The target is a DUF722 domain-containing protein.

Target sequence: MSKRLRQAHYKLIEDELRYYHSTKKEMLEKRANIVMGSMHQEFRDENQGGSSSGQISNEVEQRVMLLQMDREIQRMSNTVRAIDTVLSTLSDEDKQLVHFRYWDRSRPTWTWIACKLNISESTAKRKRKEIIYKIAERLGY

Starting binder sequence: DDIVEYVDQLLETGREIEGLEDERDELKELVKDYQKVIKKKKKGDGDTDDTKKKLLKKLMKAVSKLMKKIMKHYDKYEGGEEKSDSDQ

Predicted structure:
């Protein structure tokens, strides 16, 4: 028994799947910027005589940027976690379906995917839809 | 503490990728050493600032090295780089 998924949310989940690896890369970069900022601050704190006025202004701007990055990272983490959870439940065949549909740079057709997996196009598209609905359920759609 | 937390996340991400064992091991040892230095500084032990600086530089290099390899792995997939190419 599945809840009907709005077309806008269906398309959103397909986009999140397509950019899954790019999202993971962006999360690493944003967290790295936070960590690198902290490491640079430790180097500067070991030096005497830094300007306290300039330091205070820079700290406020840095904190606002860090709060914005944290909210973005949380959203990306929730999406990636939902996808990871569903992927962990999939058969190897269904994982290959996701890979061919969303992550293969050659962008194979549905005909090619169905042939490769030895299933009908109708079956392949149904399996894809079921995967999308599982992800939607994890995201609370 | 944020540094340690990020390193733990990076190590877990790297565990899922084959071939990063050496980089992960190096980073694990460096974070252990960093945590020891933080504890000594808290107690007022006579460790030098020069030792901390060297260790932090090594930690930053190891983080950057592992992160670059993880990101190179992600670039192998359709969305691993923001797709601007629309031609096939």
């Amino acid at each position: 028994m599945s809840k009907r998924l709005r077309q806008a949310h269906y398309k959103l989940i397909e986009d999140e799947l397509r950019y899954y690896h790019s999202t993971k890369k962006e999360m690493l970069e944003k967290r790295a910027n936070i960590v690198m900022g902290s490491m640079h601050q430790e180097f500067r704190d070991e030096n005497q005589g830094g300007s306290s006025s300039g330091q205070i202004s820079n700290e406020v701007e840095q904190r606002v940027m860090l709060l914005q990055m944290d909210r973005e990272i949380q959203r990306m983490s929730n999406t990636v976690r939902a996808i990871d959870t569903v992927l962990s439940t999939l058969s190897d065949e269904d994982k290959q379906l996701v890979h061919f549909r969303y992550w293969d740079r050659s962008r194979p057709t549905w005909t090619w995917i169905a042939c490769k997996l030895n299933i009908s196009e109708s079956t392949a598209k149904r399996k894809r839809k079921e995967i999308i609905y599982k992800i939607a359920e994890r995201l609370g759609y | 503490d944020d540094i340690v937390e990020y390193v733990d996340q990076l190590l877990e991400t790297g565990r899922e990728i084959e071939g990063l064992e050496d980089e992960r091991d190096e980073l694990k040892e460096l974070v252990k050493d960093y945590q020891k230095v933080i504890k000594k500084k808290k107690k007022g032990d006579g460790d030098t600032d020069d030792t901390k600086k060297k260790l932090l530089k090594k930690l930053m290099k190891a983080v950057s090295k592992l992160m670059k390899k993880i990101m190179k792995h992600y670039d192998k997939y359709e969305g691993g780089e923001e797709k601007s190419d629309s031609d096939q």

Nothing here comes from a binding experiment; every structure and every effect is a computed prediction.

Step 1. Is p.Gln88Phe, at the binder's C-terminus, beneficial, detrimental or neutral?

Prediction: Neutral. Neither glutamine nor phenylalanine keeps a hold on the target, so the aromatic ring appears to have nothing to bury itself against. The starting design remains the parent sequence, the best so far.

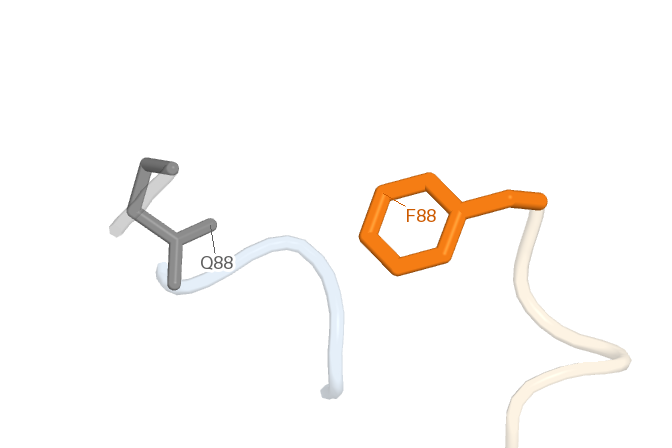
p.Gln88Phe with the old binder overlaid on the new pose; old side chains are gray, new ones orange and target residues blue, though none is near enough to draw here. Each close-up shows one of several predicted models, with close polar atoms joined by dashes; only those that persist from model to model count as bonds in the text.

Step 2. Would p.Gly79Asn, in the binder's C-terminal loop, strengthen its grip?

Prediction: No, binding stays roughly where it was. The glycine backbone hydrogen-bonds to target Ser22, whereas asparagine only grazes Arg18, Tyr19 and Ser22. The binder repositions, and new contacts, including a hydrogen bond from its Lys83 to the target's Arg107 backbone, may compensate. Gly79 stays.

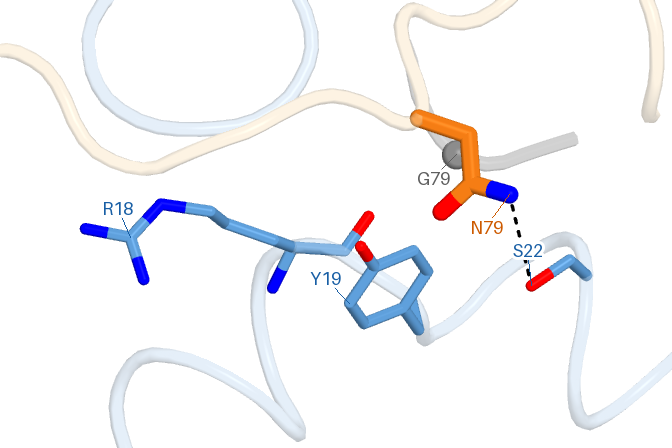
p.Gly79Asn beside target Arg18, Tyr19 and Ser22.

Step 3. Is the p.Glu78Gln variant, altered in the same loop, a stronger binder?

Prediction: Yes, stronger. Glutamate lies against target Tyr102, Trp103 and Arg107, with a backbone hydrogen bond to Trp103 and a salt bridge to Arg107. Uncharged glutamine merely brushes Arg105. The binder settles differently and its Met60 reaches target His40, but the contacts do not readily explain the gain. This variant becomes the parent sequence.

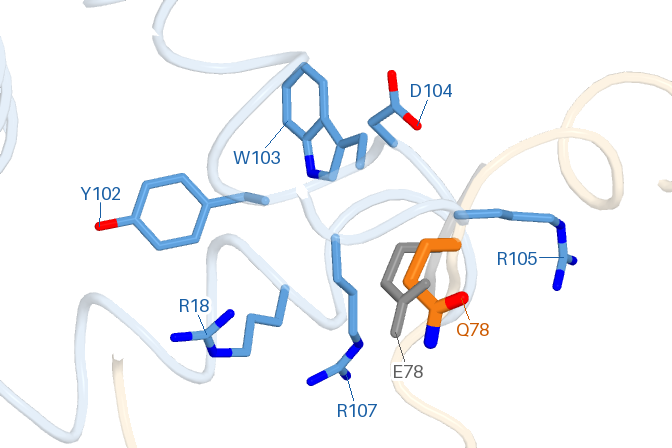
p.Glu78Gln with target Arg18 and the stretch from Tyr102 to Arg107.

Step 4. I need a binder at least as good as the parent sequence. Does p.Tyr74Asn, in helix 3, clear that bar?

Prediction: No, it falls short. The tyrosine rests against target His21, Lys24 and Lys25, where a ring can cover both the histidine and the lysines' hydrocarbon stems. Asparagine, probably too short and polar for this, makes no lasting contact, and the binder's helix 1 slides along the target. Tyr74 is retained.

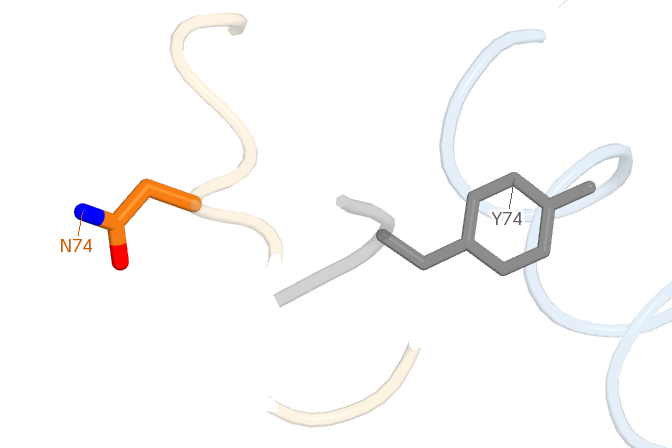
p.Tyr74Asn with the old binder overlaid on the new pose and no target residue near enough to draw.

Step 5. Which label fits the loop edit p.Gly79Asp: beneficial, detrimental or neutral?

Prediction: Detrimental. Glycine now just skims target Arg18, and aspartate skims Arg18, Tyr19 and Ser22 without forming a salt bridge. Farther off, binder Leu56 loses target Phe43. Since asparagine was tolerated in the earlier parent, the charge may matter more than the added bulk, though the contacts do not show why. The edit is dropped.

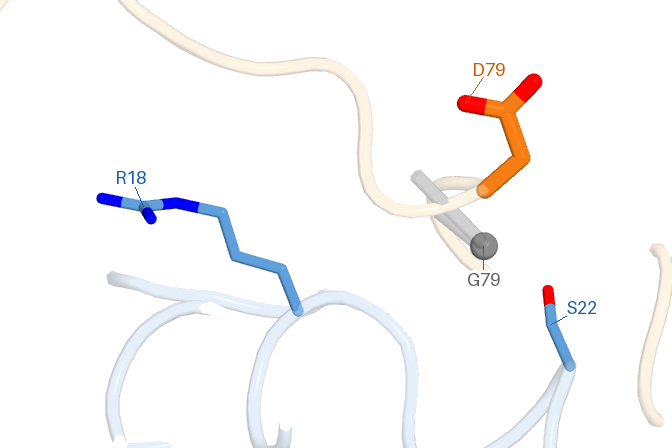
p.Gly79Asp near target Arg18 and Ser22.

Step 6. Would p.Tyr6Phe, in helix 1, tighten the binder's hold?

Prediction: No, it holds about as before. Removing the hydroxyl costs a hydrogen bond to the backbone of target Leu28, but the ring still lies along Arg31, Ala32 and Val35 and also meets Leu28. The hydroxyl therefore seems dispensable. The parent sequence is unchanged.

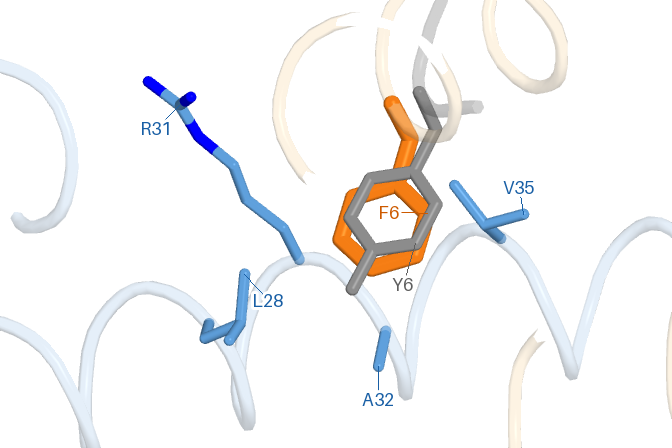
p.Tyr6Phe against target Leu28, Arg31, Ala32 and Val35.

Step 7. Is p.Tyr6Phe/p.Asp49Lys/p.Glu82Gly, spanning helix 1, helix 3 and the C-terminal loop, a stronger binder?

Prediction: Yes, it binds more strongly. The binder moves, taking the ring at position 6 from target Leu28, Arg31 and Ala32 toward Ile34 and Ser38, still beside Val35. Binder Ile3 trades Val35 for Ser38 and Glu42. Lys49 reaches target Glu46, where Asp49 had no persistent contact, plausibly a better charge match. Position 82 is peripheral, with glutamate grazing Tyr19 and Arg107 and glycine grazing Ser22. Phe6 alone was neutral, and neither other edit is isolated, so the credit belongs to the set. All three enter the parent sequence.

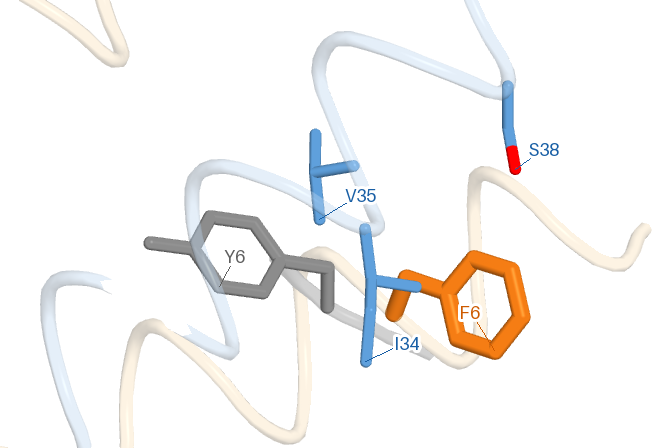
p.Tyr6Phe with target Ile34, Val35 and Ser38, the old binder overlaid on the new pose.

Step 8. Does p.Gln9Leu/p.Thr51Glu/p.Tyr77Met, in helix 1, helix 3 and the C-terminal loop respectively, at least match the parent sequence?

Prediction: No, it falls far short. Tyr77 nestles among target His21, His99 and Trp103, and its backbone hydrogen-bonds to Arg105; methionine keeps only His21. Leu9 replaces glutamine's hydrogen bond involving Arg31 with nonpolar contact to Leu28 and Arg31. Position 51 stays clear of the target, and the binder as a whole shifts. The lost aromatic contacts are a likely cost, but this step cannot separate the edits. None is kept.

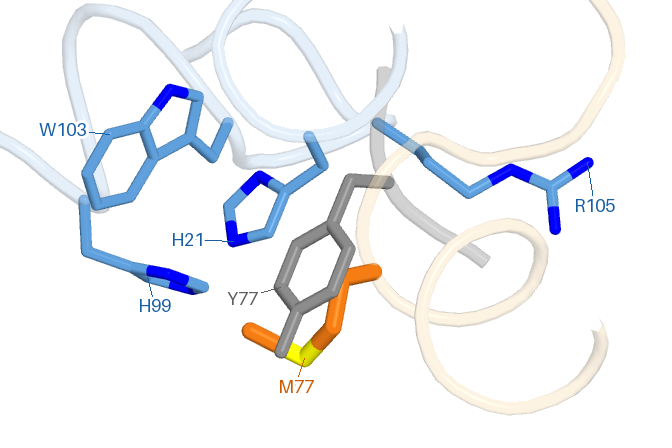
p.Tyr77Met with target His21, His99, Trp103 and Arg105.

Step 9. Should p.Val7Glu, in helix 1, be labelled beneficial, detrimental or neutral?

Prediction: Strongly detrimental. Valine only lightly touches target Val35, and glutamate loses even that. Binder Ile3 leaves Ser38 and Glu42, while Phe6 moves from Ile34 toward Arg31 and Ala32. So slight a contact hardly explains so large a loss; a charge may disturb the nonpolar packing that positions helix 1. Val7 stays.

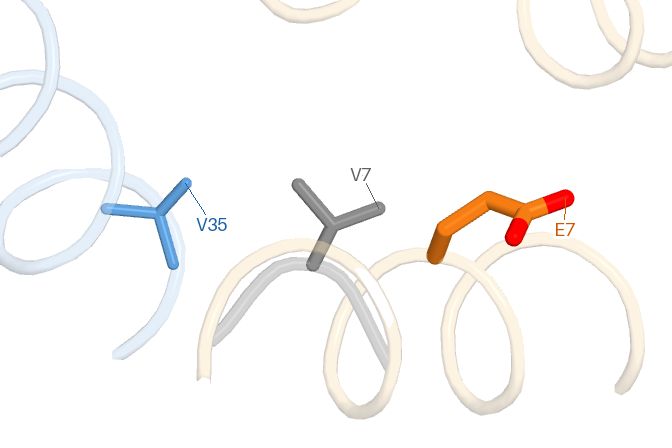
p.Val7Glu next to target Val35.

Step 10. Would p.Gln9Leu/p.Thr13Tyr/p.Met71Leu, in helix 1, the following loop and helix 3, strengthen the grip?

Prediction: No, binding is about the same. Leu9 again exchanges a hydrogen bond for contact with target Leu28 and Arg31. Tyr13 gives up threonine's hydrogen bond to Arg31 but spreads across Lys24, Met27 and Leu28. Leu71 covers Lys25, Leu28 and Glu29 as methionine did. Added nonpolar surface may offset the lost bonds. Binder Ile3 and Phe6 lose the same contacts as in step 9, so those losses need not be costly. The parent sequence stands.

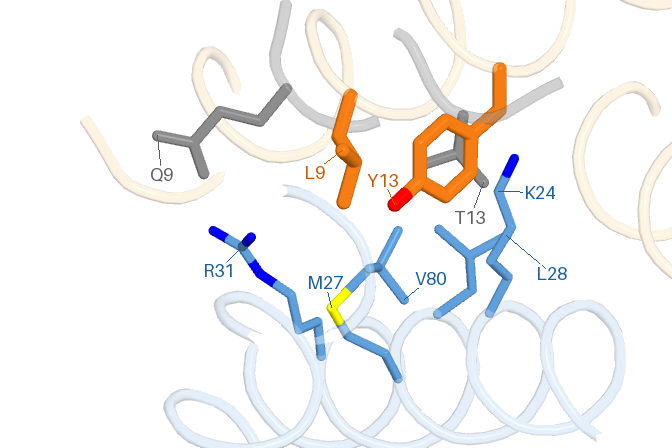
p.Thr13Tyr and p.Gln9Leu with target Lys24, Met27, Leu28, Arg31 and Val80, the old binder overlaid on the new pose.

Step 11. Does p.Glu12Trp/p.Lys53Arg/p.Gln78Trp, in helix 1, helix 3 and the C-terminal loop, make a stronger binder?

Prediction: No, a weaker one. In the current parent sequence, Gln78 lies against target Trp103, Arg105 and Arg107, with a backbone hydrogen bond to Trp103. Tryptophan goes instead to His21 and His99 as the binder repositions. Arg53 keeps Phe43 but loses lysine's contact with Glu46 and its hydrogen bond to Asn47. Trp12 finds no partner where glutamate brushed Arg31. The larger side chains may fit less well, though no single edit can be blamed. All are discarded.

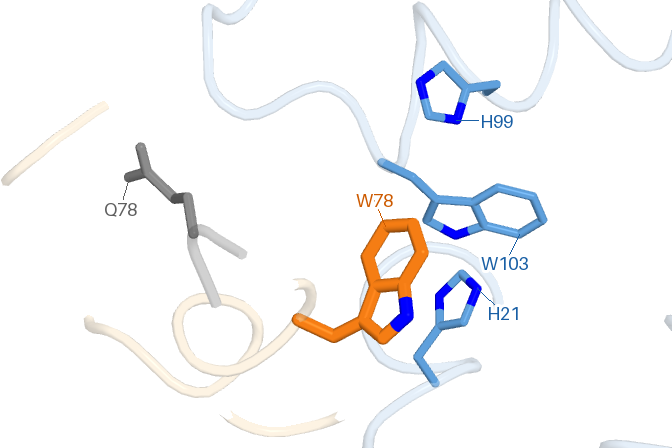
p.Gln78Trp with target His21, His99 and Trp103, the old binder overlaid on the new pose.

Step 12. I need to equal or beat the parent sequence. Does p.Leu56Gly/p.Tyr74Asp/p.Gln78Asn, in helix 3 and the loop beyond, manage that?

Prediction: No, it misses by a wide margin. Leu56 sits against target Met39, Glu42 and Phe43, which glycine can scarcely reach; glycine also tends to destabilize helices. Asp74 abandons His21, Lys24 and Lys25 for a salt bridge to Arg105. Asn78 preserves the backbone bond to Trp103 and the Arg105 contact, but loses Arg107. The binder shifts, and one salt bridge seemingly cannot replace so much packing. The set is rejected.

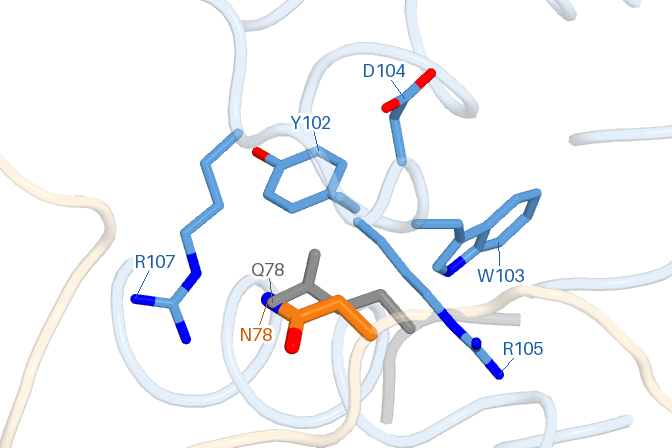
p.Gln78Asn beside the target stretch from Tyr102 to Arg107.

Step 13. Is the loop edit p.Tyr77Met, taken alone, beneficial, detrimental or neutral?

Prediction: Detrimental. Methionine again keeps target His21 while losing His99, Trp103 and the backbone bond to Arg105, and the binder moves. A flexible chain appears to be a poor substitute for a flat ring among these aromatic residues. The loss is smaller than in step 8, suggesting that the other edits there added to it. Tyr77 is retained.

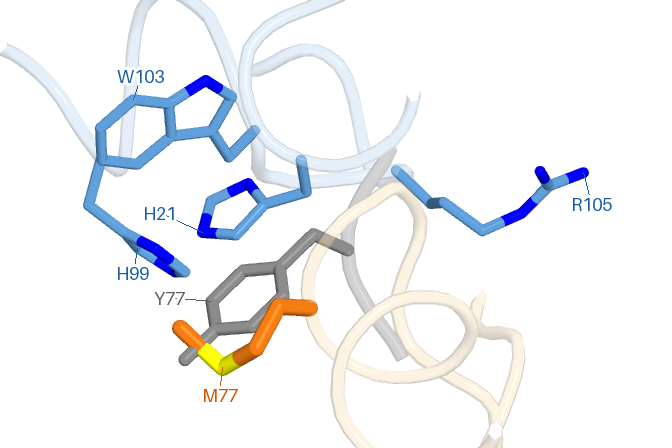
p.Tyr77Met alone, with target His21, His99, Trp103 and Arg105.

Step 14. Would p.Lys53Trp/p.Ile70Val/p.Met71Gln, all in helix 3, improve the binder's grip?

Prediction: No, it weakens the grip. Trp53 covers target Glu42, Phe43 and Glu46 and hydrogen-bonds to Glu46 instead of Asn47, but removes a positive charge from an acidic patch. The smaller Val70 still meets Leu28. Gln71 keeps Lys25 and hydrogen-bonds to Glu29, yet loses Leu28. Poorer charge matching and thinner cover over Leu28 could both contribute. The parent sequence is kept.

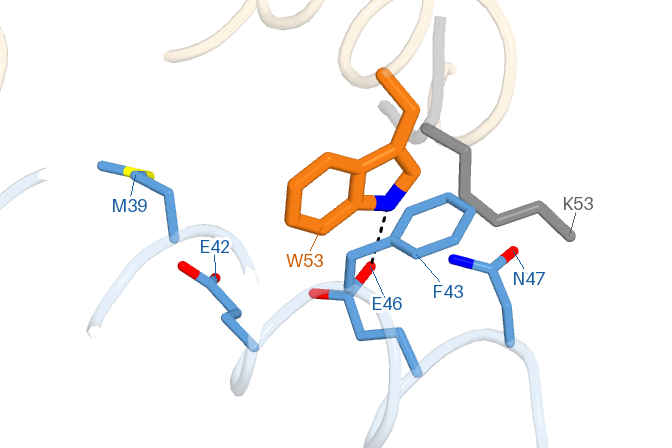
p.Lys53Trp with target Met39, Glu42, Phe43, Glu46 and Asn47.

Step 15. Is p.Tyr74Asn a stronger binder when made in helix 3 of the current parent sequence?

Prediction: No, it is far weaker. As in step 4, asparagine lets go of target His21, Lys24 and Lys25, and the binder shifts. A new salt bridge from binder Glu5 to target Arg31 does not rescue it. The same direction in both parents suggests that the ring is an anchor, and Tyr74 stays.

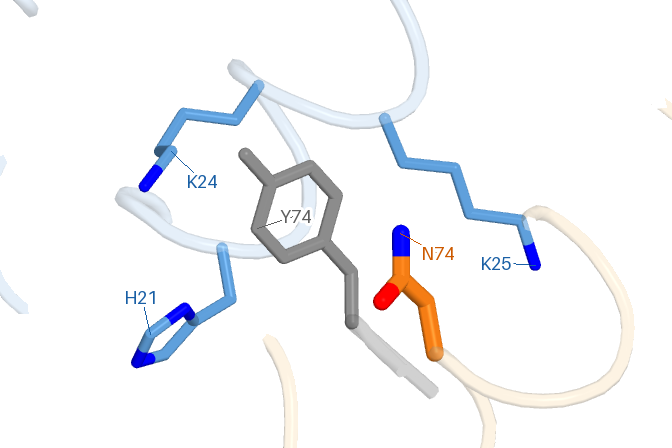
p.Tyr74Asn with target His21, Lys24 and Lys25.

Step 16. With the parent sequence as the bar, does p.Phe6Arg/p.Ser64Thr/p.Gln78Ile, in helix 1, helix 3 and the C-terminal loop, clear it?

Prediction: Yes, it roughly matches it. Arg6 keeps target Ile34 and Val35, loses Ser38 and adds a salt bridge to target Asp70. Thr64, like serine, only grazes Met36. Ile78 leaves Trp103, Arg105 and Arg107 for His21, Ser22 and Lys25, while binder Tyr77 loses His99 and Trp103. Gains and losses may cancel, and without an improvement the edits are not adopted.

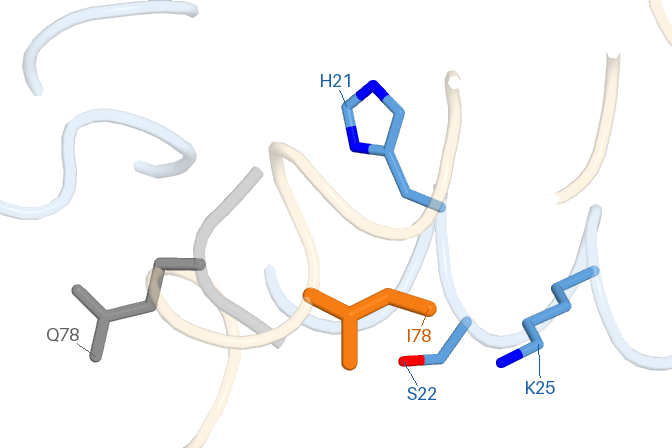
p.Gln78Ile with target His21, Ser22 and Lys25, the old binder overlaid on the new pose.

The best design overall comes from step 7 and carries p.Tyr6Phe/p.Asp49Lys/p.Glu78Gln/p.Glu82Gly. It is predicted to bind far better than the starting design, with a confidently modelled interface.

Final binder sequence: DDIVEFVDQLLETGREIEGLEDERDELKELVKDYQKVIKKKKKGDGDTKDTKKKLLKKLMKAVSKLMKKIMKHYDKYQGGEGKSDSDQ

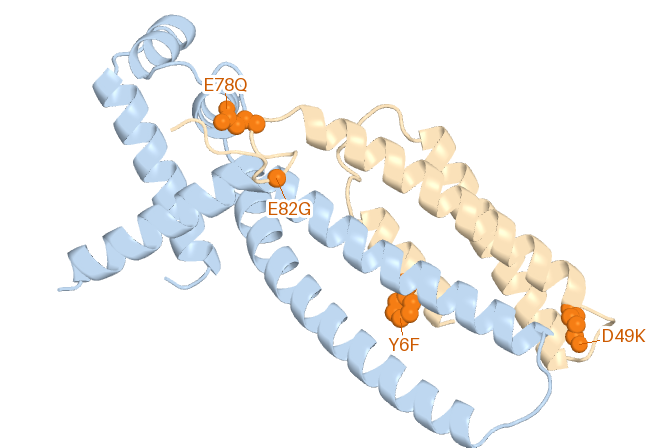
The final complex, with the target pale blue, the binder pale orange and side chains that differ from the start as orange spheres.

What does this target want from a binder?

The predictions favor a long nonpolar face on helix 3. Binder Leu56, Leu59, Met60 and Val63 cover the target's Met36, Met39 and Phe43 region, while Met67, Ile70 and Met71 gather around target Leu28. Helix 1 adds Ile3, Phe6 and Leu10 along the same target helix. Position 6 accepts tyrosine or phenylalanine and, in one combination, arginine.

The clearest preferences are for aromatic rings at binder position 74, against target His21, Lys24 and Lys25, and at 77, among target His21, His99 and Trp103. Neutral glutamine is favored over glutamate at 78. Binder Lys49, Lys52 and Lys53 complement the acidic patch at target Glu42 and Glu46, although none is tested alone.

The predictions argue against small polar residues at binder position 74, methionine at 77, glutamate at 7 and aspartate at 79, and less certainly against glycine at 56 or glutamine at 71, which appear only in combinations. A new salt bridge or hydrogen bond is not reliably a gain here, especially when it comes at the expense of nonpolar packing.